Mutating a nanobody against a Megasphaera nucleotidyltransferase substrate binding protein

Target, the Megasphaera protein or possibly one domain of it: MKTIDLFSQGLNDFSSLQKEDLSNVFILHGIVHWFMDEFDLGQQVFRDYLSESNPSLAISLTPKELILDAYERHLFVDESVWLSMLKDRYRPDCTEPVEEKVQRITRYYVPAFESMIEALEN

Starting nanobody, numbered sequentially rather than by an antibody scheme: QVQLVESGGGLVQAGGSLRLSCAASGYGFTIIVMGWFRQAPGKEREGVAAMVMDNDLPLYADSVKGRFTISRDKGKNTVYLQMDSLKPEDTATYYCAAIIKSSGGSWSVQWGQGTQVTVSS

The structures and binding effects described here are computed, and none has been observed in an experiment.

Step 1. Which direction does predicted binding move with W107Y, in the binder's CDR3? Result: Nowhere; it stays about flat. W107 packs against target D13, H33, W34 and D37, and its backbone hydrogen-bonds to D13. Tyrosine keeps that bond, trades packing on H33 for L17, and adds hydrogen bonds to D37 and the H33 backbone, while binder K101 stops packing on D37. Gains and losses seem to cancel, and the parent sequence keeps W107.

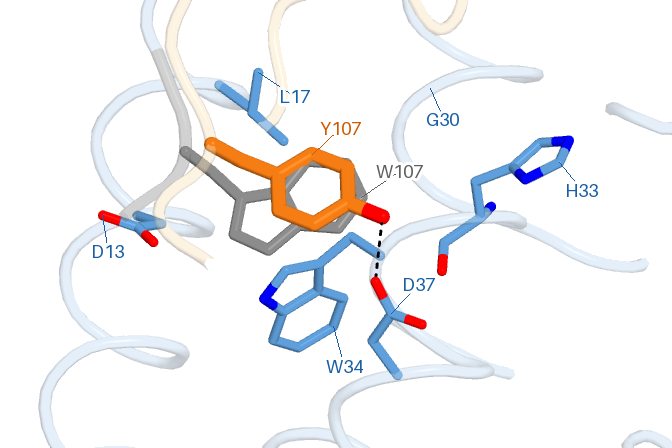
W107Y beside target D13, H33, W34 and D37, with the old side chain gray, the new one orange and target residues blue. Here and below, any dashes link polar atoms that lie close in one sampled model; a bond that most other predictions lack is treated as absent in the text.

Step 2. Is the predicted effect of A98Y, in CDR3, positive, negative or null? Result: Negative. Alanine only grazes target F26, and the much larger tyrosine does no more. The contacts do not explain the decline, and A98 stays.

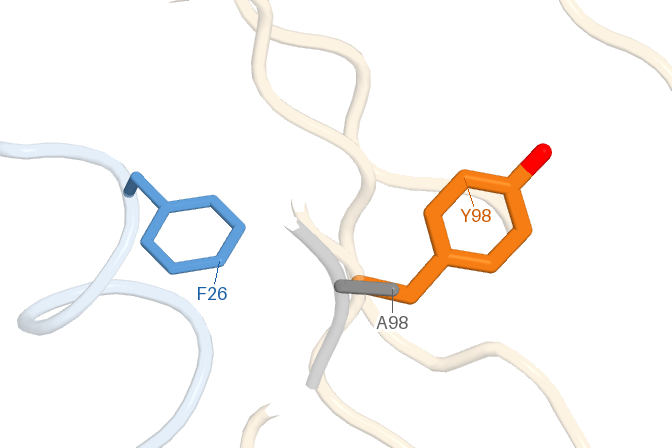
A98Y with target F26.

Step 3. Does W107H, in CDR3, reduce predicted binding? Result: Yes, it does. Histidine keeps the backbone bond to target D13 and gains a hydrogen bond to D37, but no longer packs on H33. Binder I99 picks up target G30. The smaller, more polar ring probably fills this site less well than tryptophan, which is retained.

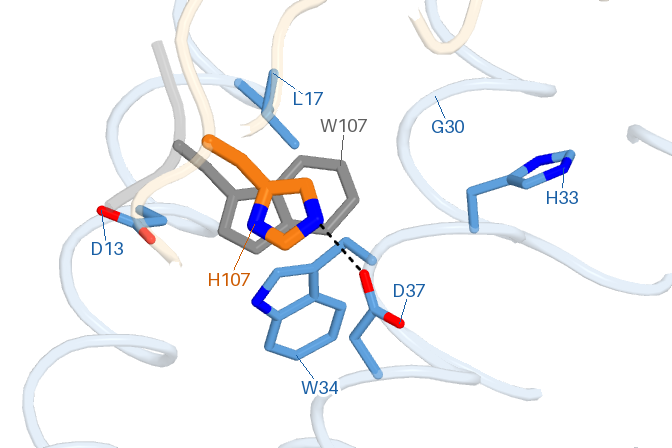
W107H among target D13, H33, W34 and D37.

Step 4. Judge the CDR2 variant D54H: does modelled binding drop? Result: Yes, it drops sharply. D54 hydrogen-bonds to target H33 and packs against it, whereas histidine makes no stable contact with the target. Binder I99 also loses target F26. The bulkier ring seems unable to take over as a partner for H33, and the mutation is discarded.

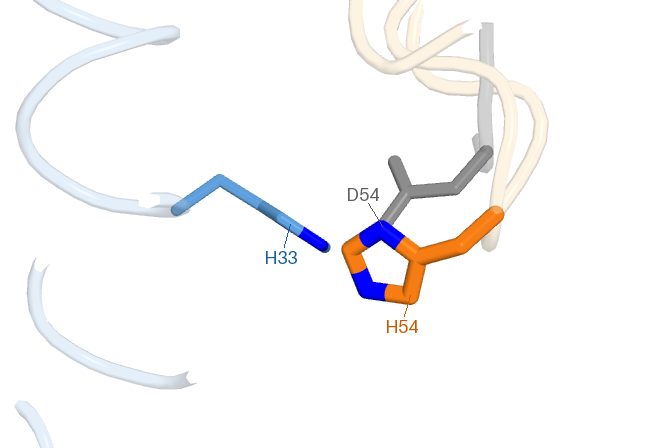
D54H with target H33.

Step 5. How is the computed favourability of binding affected by A97W, at the base of CDR3? Result: It goes up. Alanine scarcely reaches target F26, but tryptophan packs against both F26 and I27. Nearby, binder L59 shifts from target V25 to F26, and binder V33 loosens from F26 and H29. Covering hydrophobic surface with a large aromatic ring plausibly outweighs those losses. A97W enters the parent sequence.

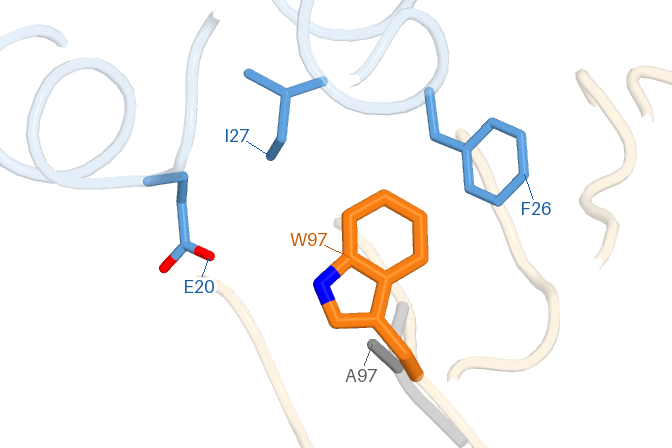
A97W beside target E20, F26 and I27.

Step 6. Is W107M, in CDR3, bad news for predicted binding? Result: Yes, binding suffers. Methionine preserves the backbone bond to target D13 and the packing on W34, but gives up packing on D13, H33 and D37. Binder D54 loses its hold on target H33 as well. A slim, flexible chain apparently cannot replace a broad ring here, so W107 remains.

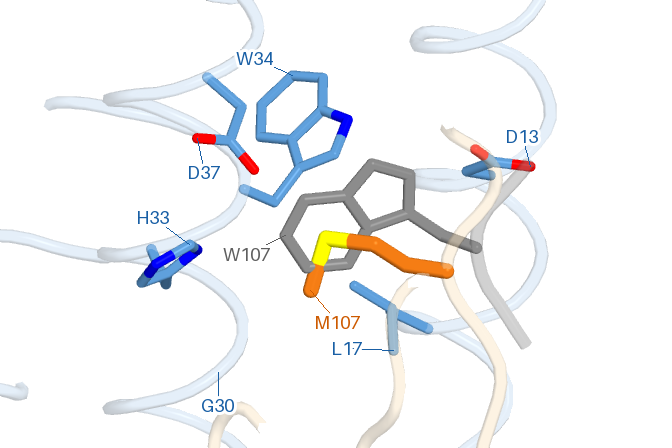
W107M among target D13, H33, W34 and D37.

Step 7. Which way does predicted binding move with V52R, in CDR2? Result: Steeply downward. Valine packs on target H29. Arginine does too, and adds a hydrogen bond to it, while binder K101 stops packing on target D37. These changes hardly account for so large a fall, though a long, charged chain may be difficult to accommodate in valine's place. The parent sequence keeps V52.

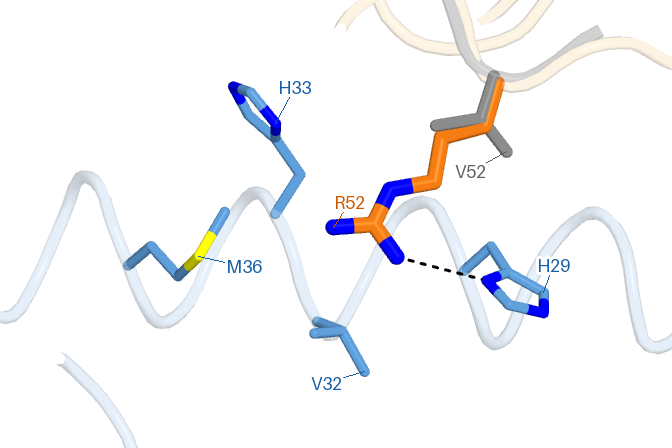
V52R near target H29, V32, H33 and M36.

Step 8. Is the computed effect of V33D, in CDR1, positive, negative or null? Result: Strongly negative. In the parent sequence, V33 only brushes target F26, H29 and G30. With aspartate there is no reliable model of the complex, so no new contacts can be described. One possible cause is the cost of shielding a charge from water beside F26. V33 stays.

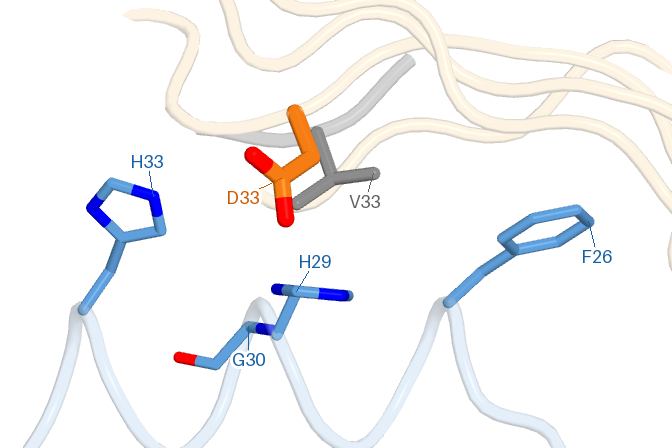
V33D with target F26, H29, G30 and H33.

Step 9. Does A50L, in CDR2, reduce predicted binding? Result: Yes, severely. Alanine and leucine both pack on target F26. With leucine, binder I99 gains target G30, but binder V52 loses H29 and binder D54 loses both its hydrogen bond and its packing with H33. The added bulk may prop the rest of CDR2 away from the target. Alanine is kept.

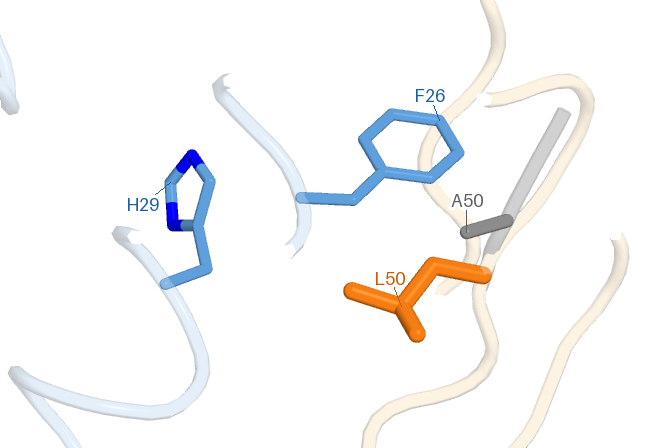
A50L beside target F26 and H29.

Step 10. Consider S106G, in CDR3: does modelled binding drop? Result: No, it holds roughly steady. Serine and glycine alike make only glancing contact with target Q9 and D13, which suggests that the serine side chain contributes little. The parent sequence is unchanged.

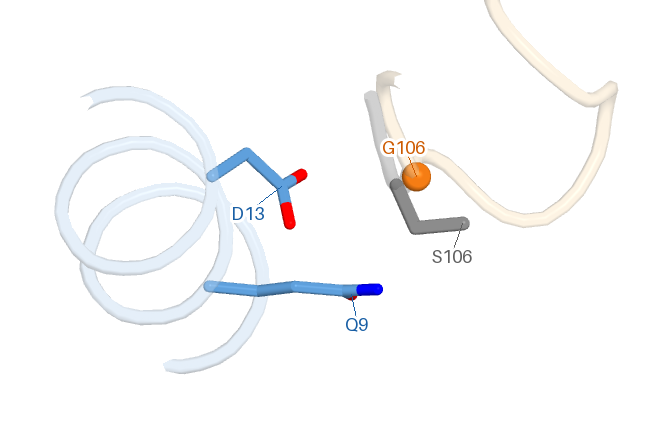
S106G near target Q9 and D13.

Step 11. How does D54S, in CDR2, affect the computed favourability of binding? Result: It is essentially unaffected. Serine loses aspartate's packing on target H33 but preserves the hydrogen bond. Set beside D54H, this suggests that a small hydrogen-bonding partner matters more here than a negative charge. With no clear gain, D54 stays.

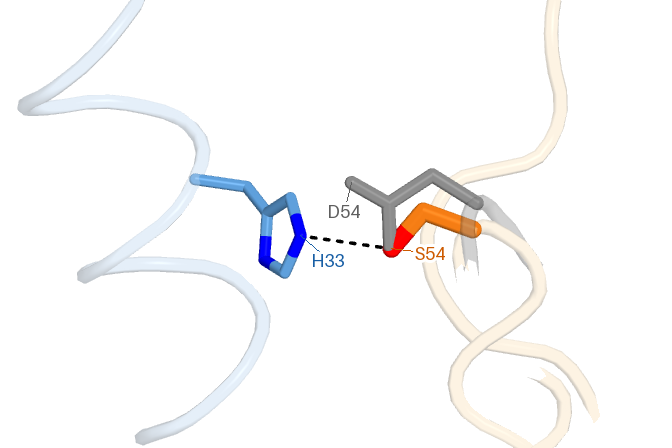
D54S with target H33.

Step 12. Is V33E, in CDR1, bad news for predicted binding? Result: Yes, very bad news. Where valine sits loosely, glutamate packs on target F26 and hydrogen-bonds to the G30 backbone. However, binder V52 loses target H29, and binder K101 stops packing on target D37. Both acidic residues have now fared poorly here, consistent with a site that disfavours negative charge. The mutation is dropped.

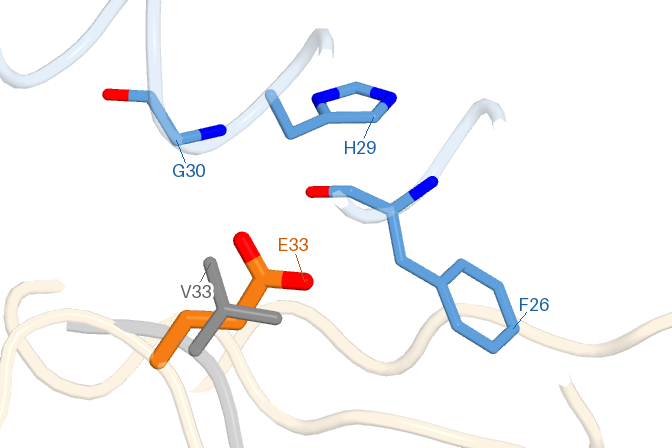
V33E beside target F26, H29 and G30.

Step 13. In which direction does V33L, in CDR1, move predicted binding? Result: Downward, though less steeply than the acidic substitutions do. Leucine turns valine's light touch on target F26 and H29 into full packing, but binder V52 comes off H29 and binder D54 stops packing on H33. Even a nonpolar residue seems to disturb its neighbours if it is larger than valine, so V33 is retained.

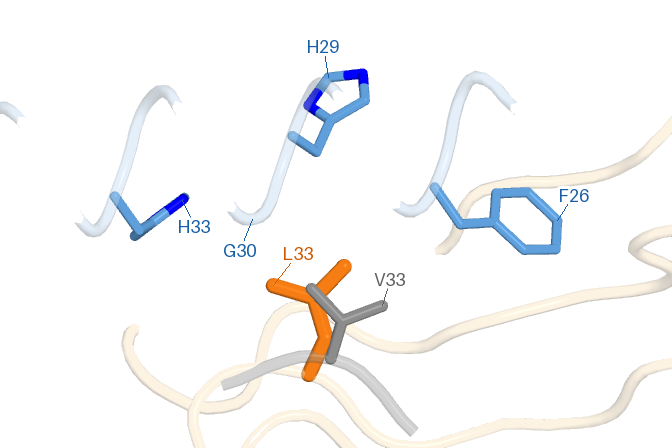
V33L among target F26, H29, G30 and H33.

Step 14. Is the predicted effect of S106R, in CDR3, positive, negative or null? Result: Positive. Serine lies at the fringe of target Q9 and D13, whereas arginine packs on both and forms a salt bridge with D13. The backbone of binder G104 gains a hydrogen bond to Q9, and binder V33 packs on target H29 again. Arginine's reach and positive charge likely suit this acidic spot. S106R joins A97W in the parent sequence.

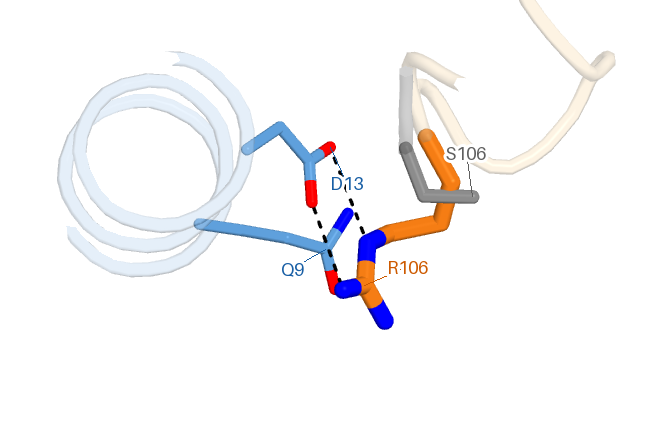
S106R beside target Q9 and D13.

Step 15. Does L59H, in CDR2, reduce modelled binding? Result: Yes, it weakens it. Like leucine, histidine packs on target F26 and H29, and it adds a hydrogen bond to H29. Yet binder V33 loses H29, and binder D54 stops packing on H33. The new bond apparently cannot repay those losses and the placement of a polar ring against F26. L59 stays.

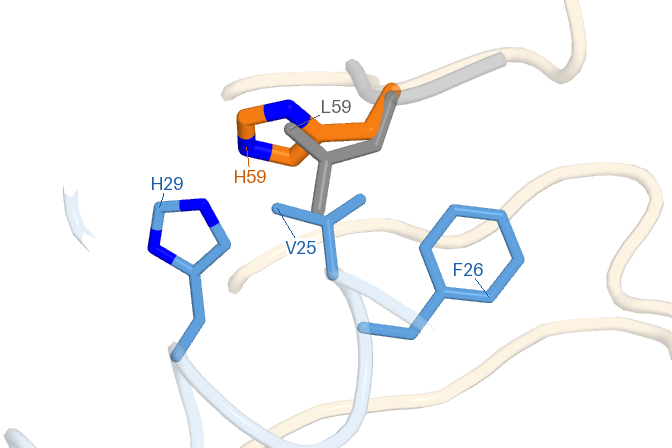
L59H near target V25, F26 and H29.

Step 16. Judge the CDR3 variant I99E: does predicted binding drop? Result: Yes, by a wide margin. Isoleucine packs on target I27. Glutamate instead lies against G30 and hydrogen-bonds to its backbone, and the bond between binder G104 and target Q9 disappears. Exchanging a hydrophobic contact for a charge in largely nonpolar surroundings is probably costly. The parent sequence keeps I99.

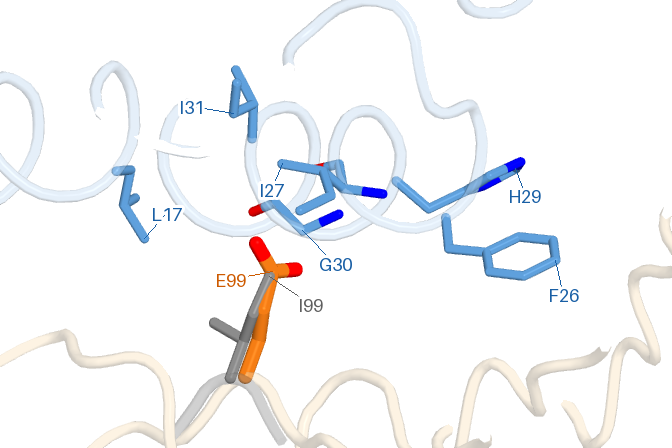
I99E among target L17, F26, I27 and G30.

Step 17. How is the computed favourability of binding affected by V52A, in CDR2? Result: It goes down a great deal. Valine's packing on target H29 is lost, and alanine only skims H33. Binder V33 and D54 stop packing on H29 and H33 respectively, and binder G104 loses its bond to Q9. Since arginine also does poorly here, the site seems to need something close to valine's size and nonpolar character. V52 stays.

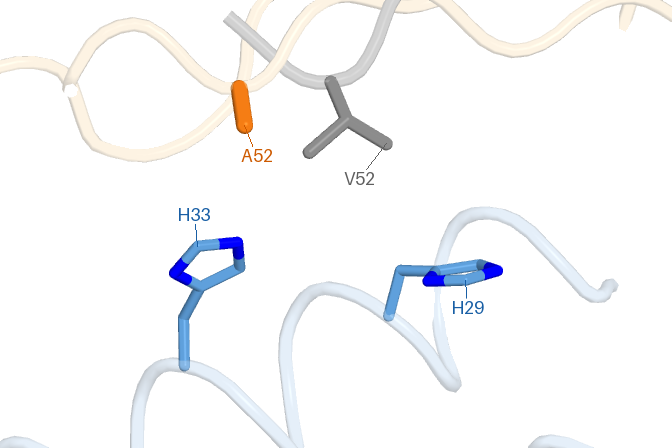
V52A with target H29 and H33.

The best design overall is the parent sequence from step 14, carrying A97W and S106R. Its interface is modelled with confidence, and it is predicted to bind far better than the starting nanobody.

Final sequence: QVQLVESGGGLVQAGGSLRLSCAASGYGFTIIVMGWFRQAPGKEREGVAAMVMDNDLPLYADSVKGRFTISRDKGKNTVYLQMDSLKPEDTATYYCWAIIKSSGGRWSVQWGQGTQVTVSS

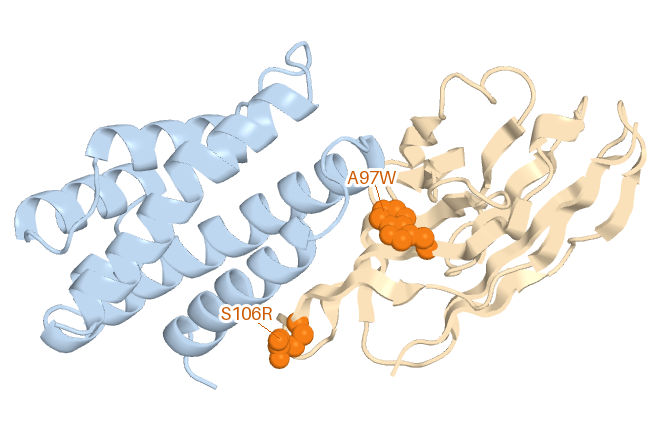
The whole final complex, with the target pale blue, the binder pale orange and the side chains that differ from the start as orange spheres.

What, then, does this target want from a binder? Around target F26, I27 and H29, the predictions favour nonpolar side chains matched to the available space: a large tryptophan at binder position 97, isoleucine at 99, leucine at 59, valines at 33 and 52, and a small alanine at 50. Binder F37, I32 and V109 also pack on the target, but their roles are untested.

At target H33, the predictions favour a small hydrogen-bonding residue at binder position 54, either aspartate or serine. Across target D13, H33, W34 and D37, they favour a broad aromatic at 107, where tyrosine does about as well as tryptophan and histidine or methionine falls short. The target's aspartates pair with positive residues: R106 improves predicted binding while reaching D13, and K101, never varied, forms a salt bridge with D37.

The predictions argue against acidic residues at binder positions 33 and 99, arginine or alanine at 52, histidine at 54 or 59, and added bulk at 33, 50 or 98. They also caution against valuing a new hydrogen bond in isolation, since several mutations gain one, lose packing elsewhere and are predicted to bind less well.